# Editing a minibinder against an IS200-like transposase domain

A tryptophan on a strand of the target sits amid a site of aromatic rings and basic side chains. The target is a transposase IS200-like domain-containing protein from a Dehalococcoidia bacterium. All structures and binding effects described here come from a prediction model, not from laboratory measurement.

Target sequence: MALYHVWFATKRRKWLLQGEVGEAATELIVAVAKEKNINLMECKTVVDHVHLLIAVADRTHLSKAMNLLKGATSRGLFQRFPDLKLDAGLNSFWQHRYAAKVVPETAAASVGQYIRTQWERLDRYER

Starting binder sequence: DDDDDDDDEEDFKRFAREMLPDMIEALRELIDDNPEYRESLRPFLRYLLKNPDDFEIVDDDSDDDDD

Computed backbone of the complex, before any changes:
Amino acid sequence: MALYHVWFATKRRKWLLQGEVGEAATELIVAVAKEKNINLMECKTVVDHVHLLIAVADRTHLSKAMNLLKGATSRGLFQRFPDLKLDAGLNSFWQHRYAAKVVPETAAASVGQYIRTQWERLDRYER
Amino acid sequence: DDDDDDDDEEDFKRFAREMLPDMIEALRELIDDNPEYRESLRPFLRYLLKNPDDFEIVDDDSDDDDD
């Protein structure tokens, strides 16, 4: 069992992950993880990217989980917010890549706190 | 099919690389405010500081039908 911090971005880093769209993205990611028995410990959407803390059996299972999560949520978001597709002309809500790093269990709570405070940290810099 | 993906790759690499320094700073602040986390986080922070590019960028297929 391995714990991964994953981060990935919207297509062209569009500022989509705020308000209703951001809440729906988080909701859909969590719902798909529950449906597919993916152990999603943290999920935060913020402006143009997403942070996950996810527990999987190994690196191969991480790839399978991410494909499921991103594919299903991209389709679900375009179904719920069809105007996004009309404006962008895109077939995907997310970029087709993500970054991942193994997190030791002793850091899980602290990385989770970092993930949960992304909006607060953004406000510190944006002012 | 999607030429935009090639242009996005270099920007994504930059985006991905910048995330670890931000997390390091956040973890240092957490320890400063909550010293009880110091011992559990010290090895991870030391590792991140010595290995700032030790993360993986993975290409996937985010358009797949999940039927």
């Amino acid at each position: 069992m391995a714990l991964y911090h994953v981060w990935f971005a919207t297509k062209r880093r569009k500022w989509l992950l705020q308000g209703e769209v951001g809440e729906a993205a988080t909701e859909l990611i969590v719902a798909v993880a529950k449906e597919k028995n993916i152990n999603l410990m943290e999920c935060k959407t913020v402006v143009d990217h997403v942070h996950l803390l996810i527990a999987v059996a190994d690196r191969t299972h991480l790839s399978k989980a991410m494909n499921l999560l991103k594919g299903a949520t991209s389709r679900g978001l375009f179904q719920r917010f069809p105007d996004l597709k009309l404006d962008a002309g895109l077939n995907s809500f997310w970029q087709h890549r993500y970054a991942a790093k193994v997190v030791p269990e002793t850091a899980a709570a602290s990385v989770g706190q970092y993930i949960r405070t992304q909006w607060e940290r953004l406000d510190r810099y944006e002012r | 099919d999607d030429d935009d993906d090639d242009d996005d790759e270099e920007d994504f690499k930059r985006f991905a690389r910048e995330m670890l320094p931000d997390m390091i700073e956040a973890l240092r602040e957490l320890i400063d405010d909550n010293p009880e986390y110091r011992e559990s986080l010290r090895p991870f922070l030391r590792y991140l500081l010595k290995n700032p590019d030790d993360f993986e960028i993975v290409d996937d297929d985010s358009d797949d039908d999940d039927d």

The 67-residue binder meets the target through two helices and a short strand. Every edit is to the binder, and each trial is compared with the running best, initially the starting design.

## The strand and adjoining loop

Trial 1 changes glutamate 56 to glutamine and aspartate 66 to glutamate. Glu56 forms a salt bridge with the target's Arg59 and pairs its backbone with Ala100; Asp66 has no lasting contact. Predicted binding is unchanged. Gln56 keeps only the backbone pairing, suggesting that the salt bridge is dispensable.

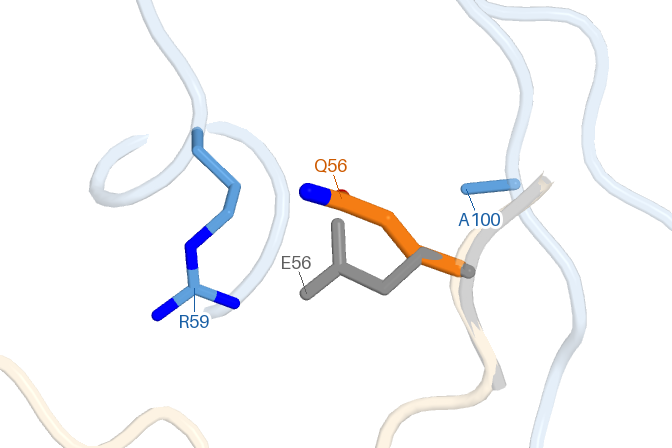
Glutamate 56 to glutamine near the target's Arg59 and Ala100, with the old side chain gray, the new one orange and target residues blue. Dashes in these pictures mark polar contacts in a single prediction; only those that persist from model to model count as bonds in the text.

Trial 2 changes alanine 16 to tryptophan and aspartate 60 to tryptophan. Ala16 hydrogen-bonds through its backbone to the target's Trp7, while Asp60 lies against Lys70, His96 and Tyr98, pairing its charge with the lysine. The design ranks worse. Trp16 meets the target's Trp7 and Lys101, and Trp60 adds Phe8, Met66 and Trp94, but the salt bridge goes and the binder shifts. Either bulky ring may disturb the fit.

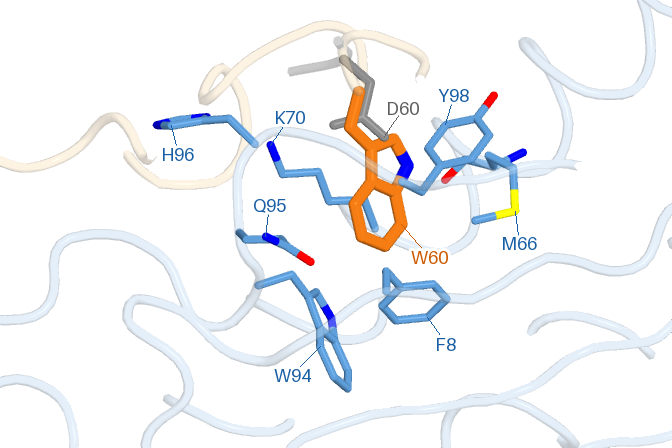
Aspartate 60 to tryptophan among the target's Phe8, Met66, Lys70, Trp94, His96 and Tyr98.

Trial 3 changes aspartate 61 to asparagine and serine 62 to glycine. Asp61 grazes the target's Asn67, and Ser62 rests against Lys70. The ranking holds level. Asn61 only brushes the target's His96 and Gly62 loses contact, so these positions probably contribute little.

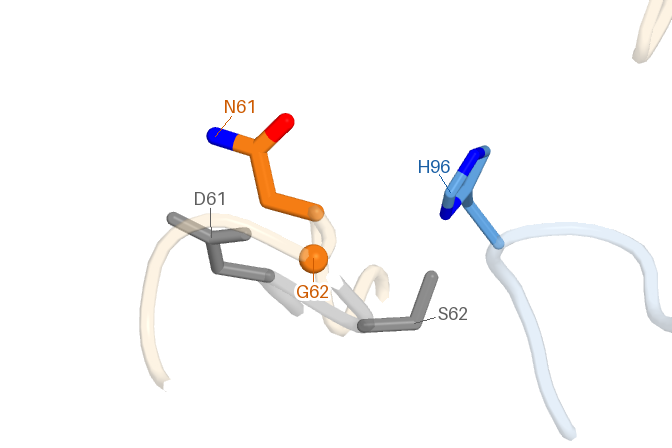
Aspartate 61 to asparagine and serine 62 to glycine near the target's His96, with the old binder overlaid on the new pose.

Trial 4 changes glutamate 56 to aspartate and aspartate 63 to tyrosine. Glu56 pairs with the target's Arg59 and Ala100, while Asp63 just reaches Ser92. The model sees no appreciable difference. Asp56 retains both partners, and Tyr63 settles against the target's Lys70, Gly71 and His96 with new hydrogen bonds nearby. These contacts do not explain the flat result.

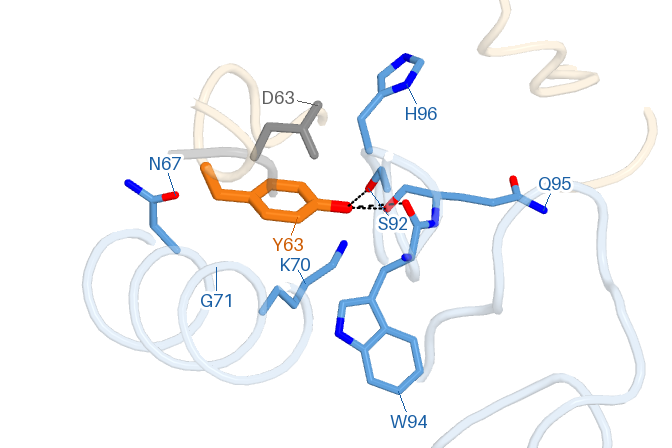
Aspartate 63 to tyrosine near the target's Lys70, Gly71, Ser92 and His96.

## The first helix

Trial 5 changes aspartate 11 to glutamate and leucine 27 to glutamine. Asp11 makes a salt bridge with the target's Arg13, and Leu27 touches Ser110. Predicted binding stays where it was. Glu11 disengages, while Gln27 hydrogen-bonds to the serine, a partner that appears to accept polar or nonpolar neighbors.

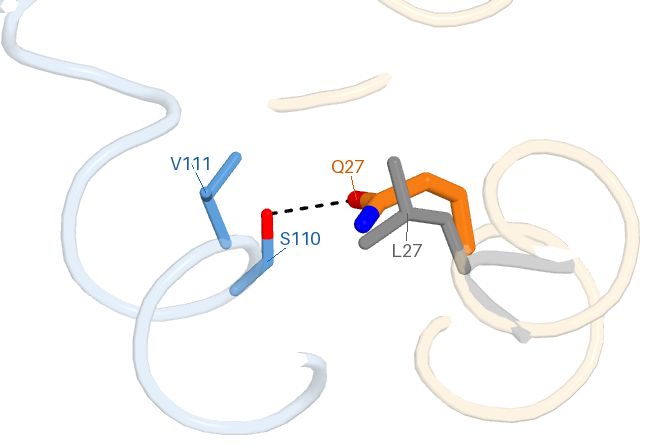
Leucine 27 to glutamine beside the target's Ser110 and Val111.

Trial 6 changes aspartate 11 to asparagine and alanine 26 to tyrosine. Asp11 pairs with the target's Arg13, and Ala26 sits against Tyr114 and Arg121. The edits are expected neither to help nor to hurt. Tyr26 extends to the target's Gln113, and Asn11 loses the salt bridge, which again looks expendable.

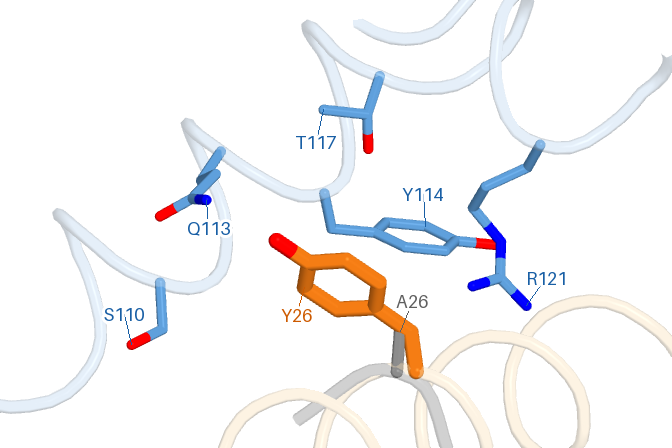
Alanine 26 to tyrosine near the target's Gln113, Tyr114 and Arg121.

Trial 7 changes aspartate 8 to phenylalanine and leucine 20 to lysine, residues that touch the target's Gln95 and Lys101, respectively. The result ranks alongside the running best. Phe8 spreads across the target's Trp7 and Arg97 to Ala99, Lys20 makes no lasting contact, and the binder moves. The binder's Phe12 loses Arg97 and Tyr98, so one ring may simply be replacing another.

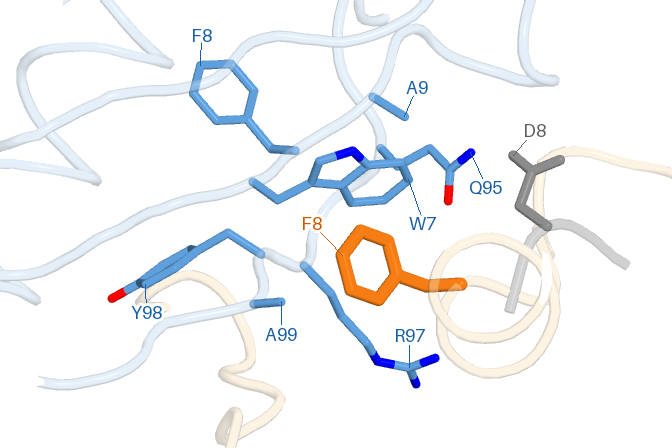
Aspartate 8 to phenylalanine near the target's Trp7, Gln95, Arg97 and Tyr98, with the old binder overlaid on the new pose.

## Contacts around the target's arginines and helical face

Trial 8 changes glutamate 9 to glutamine and aspartate 59 to proline. Both original residues meet the target's Arg97, Asp59 through a salt bridge. Predicted binding holds steady. Gln9 stays against the arginine and Pro59 merely skims it, while the binder's Asp5 picks up a salt bridge there, perhaps compensating.

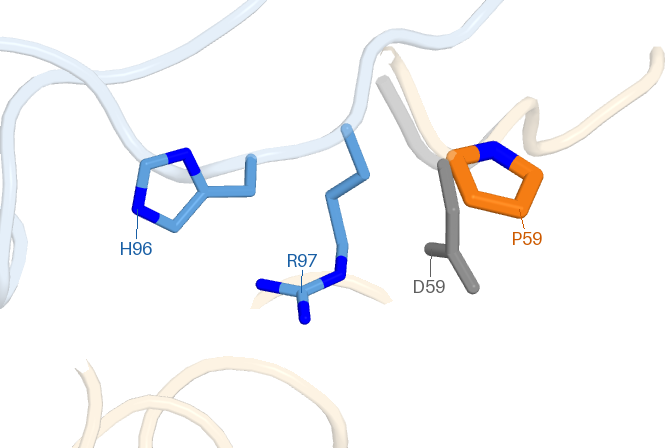
Aspartate 59 to proline beside the target's His96 and Arg97.

Trial 9 changes glutamate 25 to leucine and aspartate 63 to asparagine. Glu25 grazes the target's Arg121 and Tyr125, and Asp63 grazes Ser92. The ranking is essentially the same. Neither replacement holds a contact, and there was probably little to lose.

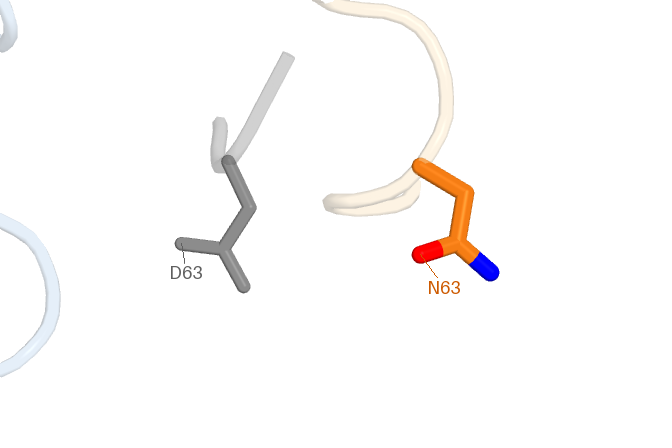
Aspartate 63 to asparagine, with the old binder overlaid on the new pose and no target residue close enough to draw.

Trial 10 changes phenylalanine 44 to tyrosine and glutamate 56 to aspartate. Phe44, on the second helix, lies against the target's Pro104, Ala107 and Val111; Glu56 pairs with Arg59 and Ala100. By the model, binding is about as likely as before. Asp56 keeps its partners. Tyr44 leaves the proline but gains the target's Ser110 and a hydrogen bond to His5, apparently an even exchange in this setting.

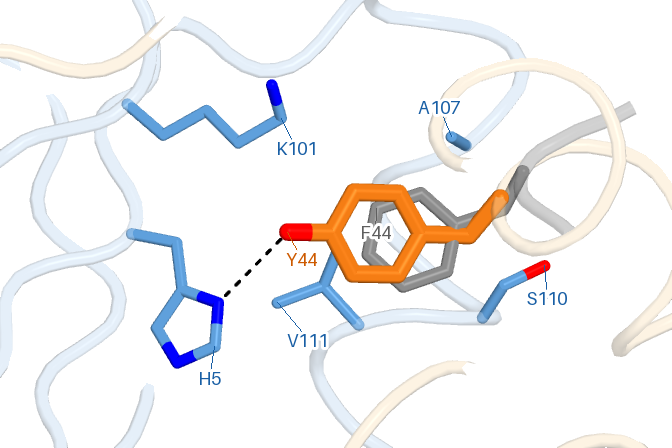
Phenylalanine 44 to tyrosine near the target's His5, Ala107, Ser110 and Val111, with the old binder overlaid on the new pose.

Trial 11 changes glutamate 29 to histidine and glutamate 56 to serine. Glu29 forms salt bridges with the target's Arg121 and Arg124, and Glu56 with Arg59. Predicted binding is improved, and this design becomes the running best. His29 has no lasting partner; Ser56 hydrogen-bonds to Arg59 and preserves the backbone pairing. The binder's Met19 and Met23 now reach the target's His49 and His5, respectively. Better seating of the first helix may contribute, though similar contacts appear in trial 10 without benefit, and neither edit can be credited alone.

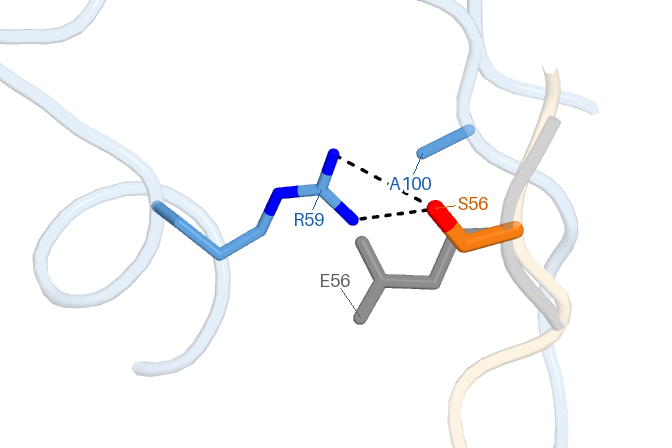
Glutamate 56 to serine beside the target's Arg59 and Ala100.

## The aromatic patch and its flanks

Trial 12 changes methionine 19 to glutamine and asparagine 51 to histidine. Met19 lies across the target's Trp7, His49 and His51, and the binder's Asn51 hydrogen-bonds through its backbone to the target's Lys101. The pair is expected to hurt. The backbone bond survives, while Gln19 keeps Trp7 and hydrogen-bonds to the target's His51 but loses His49. A polar amide may cover these rings less well than flexible, nonpolar methionine.

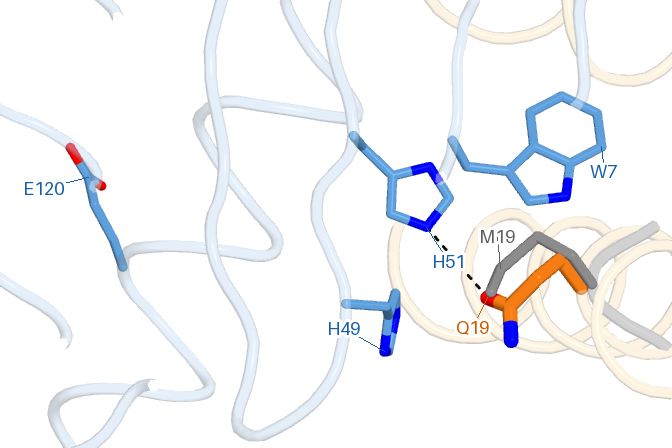
Methionine 19 to glutamine among the target's Trp7, His49 and His51.

Trial 13 changes aspartate 5 to tryptophan and glutamate 25 to leucine, which currently form salt bridges with the target's Lys11 and Arg121, respectively. Predicted binding is unaffected. Trp5 leans on the target's Arg12 and Leu25 only brushes Arg121, suggesting that these outlying charge pairs are replaceable.

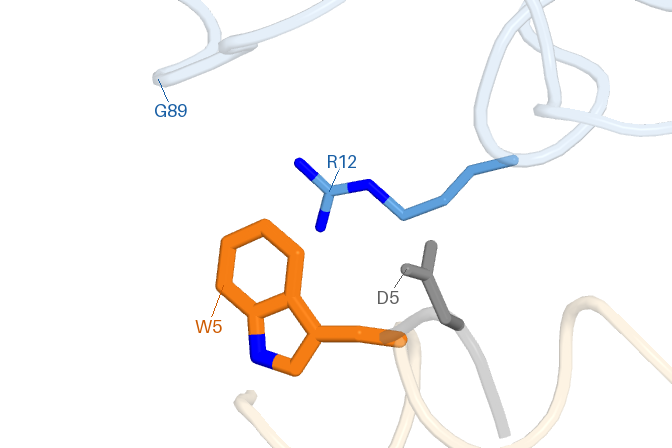
Aspartate 5 to tryptophan near the target's Arg12 and Gly89, with the old binder overlaid on the new pose.

Trial 14 changes leucine 20 to valine and aspartate 59 to serine. Leu20 now touches the target's Trp7, and Asp59 pairs with Arg97. The design ranks better and takes over as the running best. Val20 stays against the tryptophan, Ser59 gives up the salt bridge, and the binder's Leu41 gains the target's Tyr114. Smaller side chains might let the helices settle more comfortably, but the two edits are not tested separately.

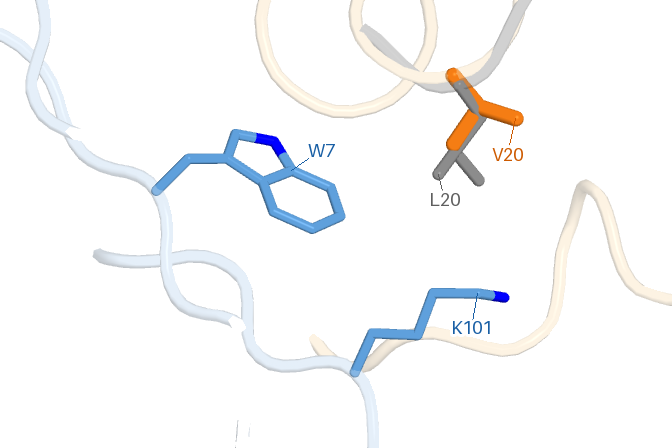
Leucine 20 to valine near the target's Trp7 and Lys101.

## The second helix and peripheral positions

Trial 15 changes methionine 19 to glutamine and proline 43 to glutamate. Met19 covers the target's Trp7, His49 and His51, while Pro43 rests against Ala107 and Ser110. By the model, this variant is less likely to bind. Gln19 again loses His49, Glu43 scarcely reaches Ser110, and the second helix loses backbone hydrogen bonds to that serine. The repeated decline casts suspicion on Gln19, although removing the proline may also matter.

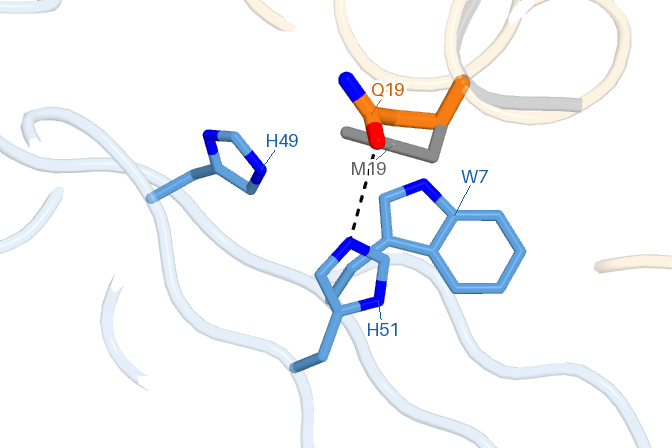
Methionine 19 to glutamine beside the target's Trp7, His49 and His51.

Trial 16 changes aspartate 3 to glutamate and phenylalanine 44 to tyrosine. Asp3 has no regular partner, and Phe44 now lies against the target's Ser110, Val111 and Tyr114. Predicted binding is reduced. Glu3 stays free, while Tyr44 hydrogen-bonds to the target's His5 and trades Ser110 and Tyr114 for Lys101 and Ala107. The hydroxyl may draw the ring away from Tyr114, a contact that Phe44 did not have to lose in trial 10.

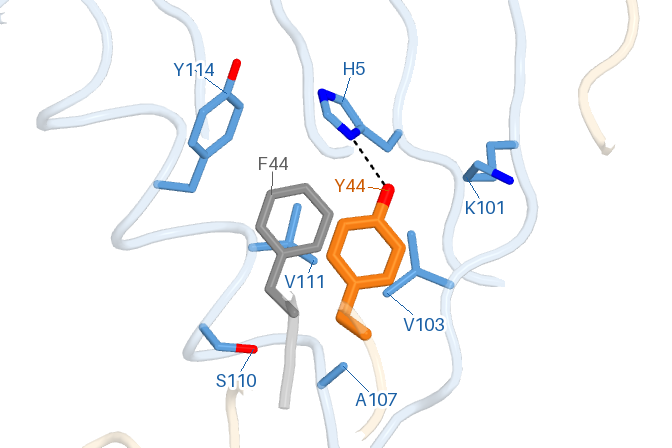
Phenylalanine 44 to tyrosine among the target's His5, Lys101, Ala107, Ser110, Val111 and Tyr114.

Trial 17 changes aspartate 3 to glutamate and arginine 38 to lysine, neither in sustained contact with the target. The ranking does not meaningfully move. Both replacements also stay clear of it, and the tolerance of Glu3 points to Tyr44 as the likely liability in trial 16.

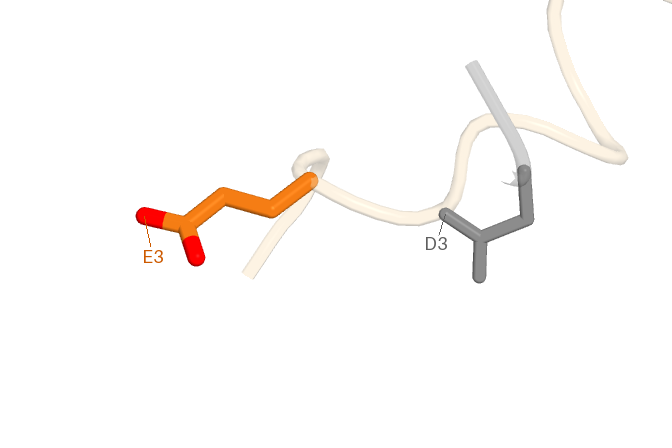
Aspartate 3 to glutamate, with the old binder overlaid on the new pose and no target residue close enough to draw.

## What the target favors

The overall best design comes from trial 14 and carries leucine 20 to valine, glutamate 29 to histidine, glutamate 56 to serine and aspartate 59 to serine. It ranks far better than the start, and its interface is predicted with confidence.

Final binder sequence: DDDDDDDDEEDFKRFAREMVPDMIEALRHLIDDNPEYRESLRPFLRYLLKNPDDFSIVSDDSDDDDD

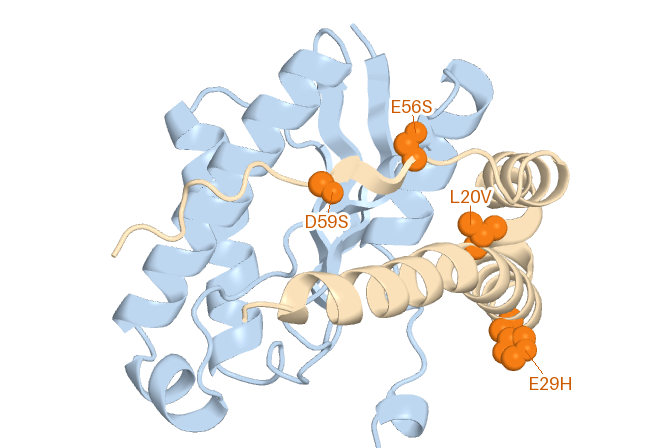
The final complex, with the target pale blue, the binder pale orange and side chains that differ from the start shown as orange spheres.

The predictions favor nonpolar cover for the target's Trp7 and neighboring rings, supplied by the binder's Phe12, Phe15, Met19, Val20, Met23 and Phe55. On the target's helical face, from Ala107 to Tyr114, they favor the binder's Leu41, Pro43 and Phe44. The binder's strand pairs with the target's Tyr98 and Ala100 through its backbone, so a small serine suffices at position 56, while Asp60 keeps its salt bridge to the target's Lys70.

Although the site is basic, many acidic binder residues appear dispensable, and extra contacts alone bring no reliable predicted gain. The predictions argue against glutamine at binder position 19, tyrosine at 44 once that ring meets the target's Tyr114, and the paired tryptophans at 16 and 60. Glutamate at 43 is also suspect, though it appears only alongside Gln19.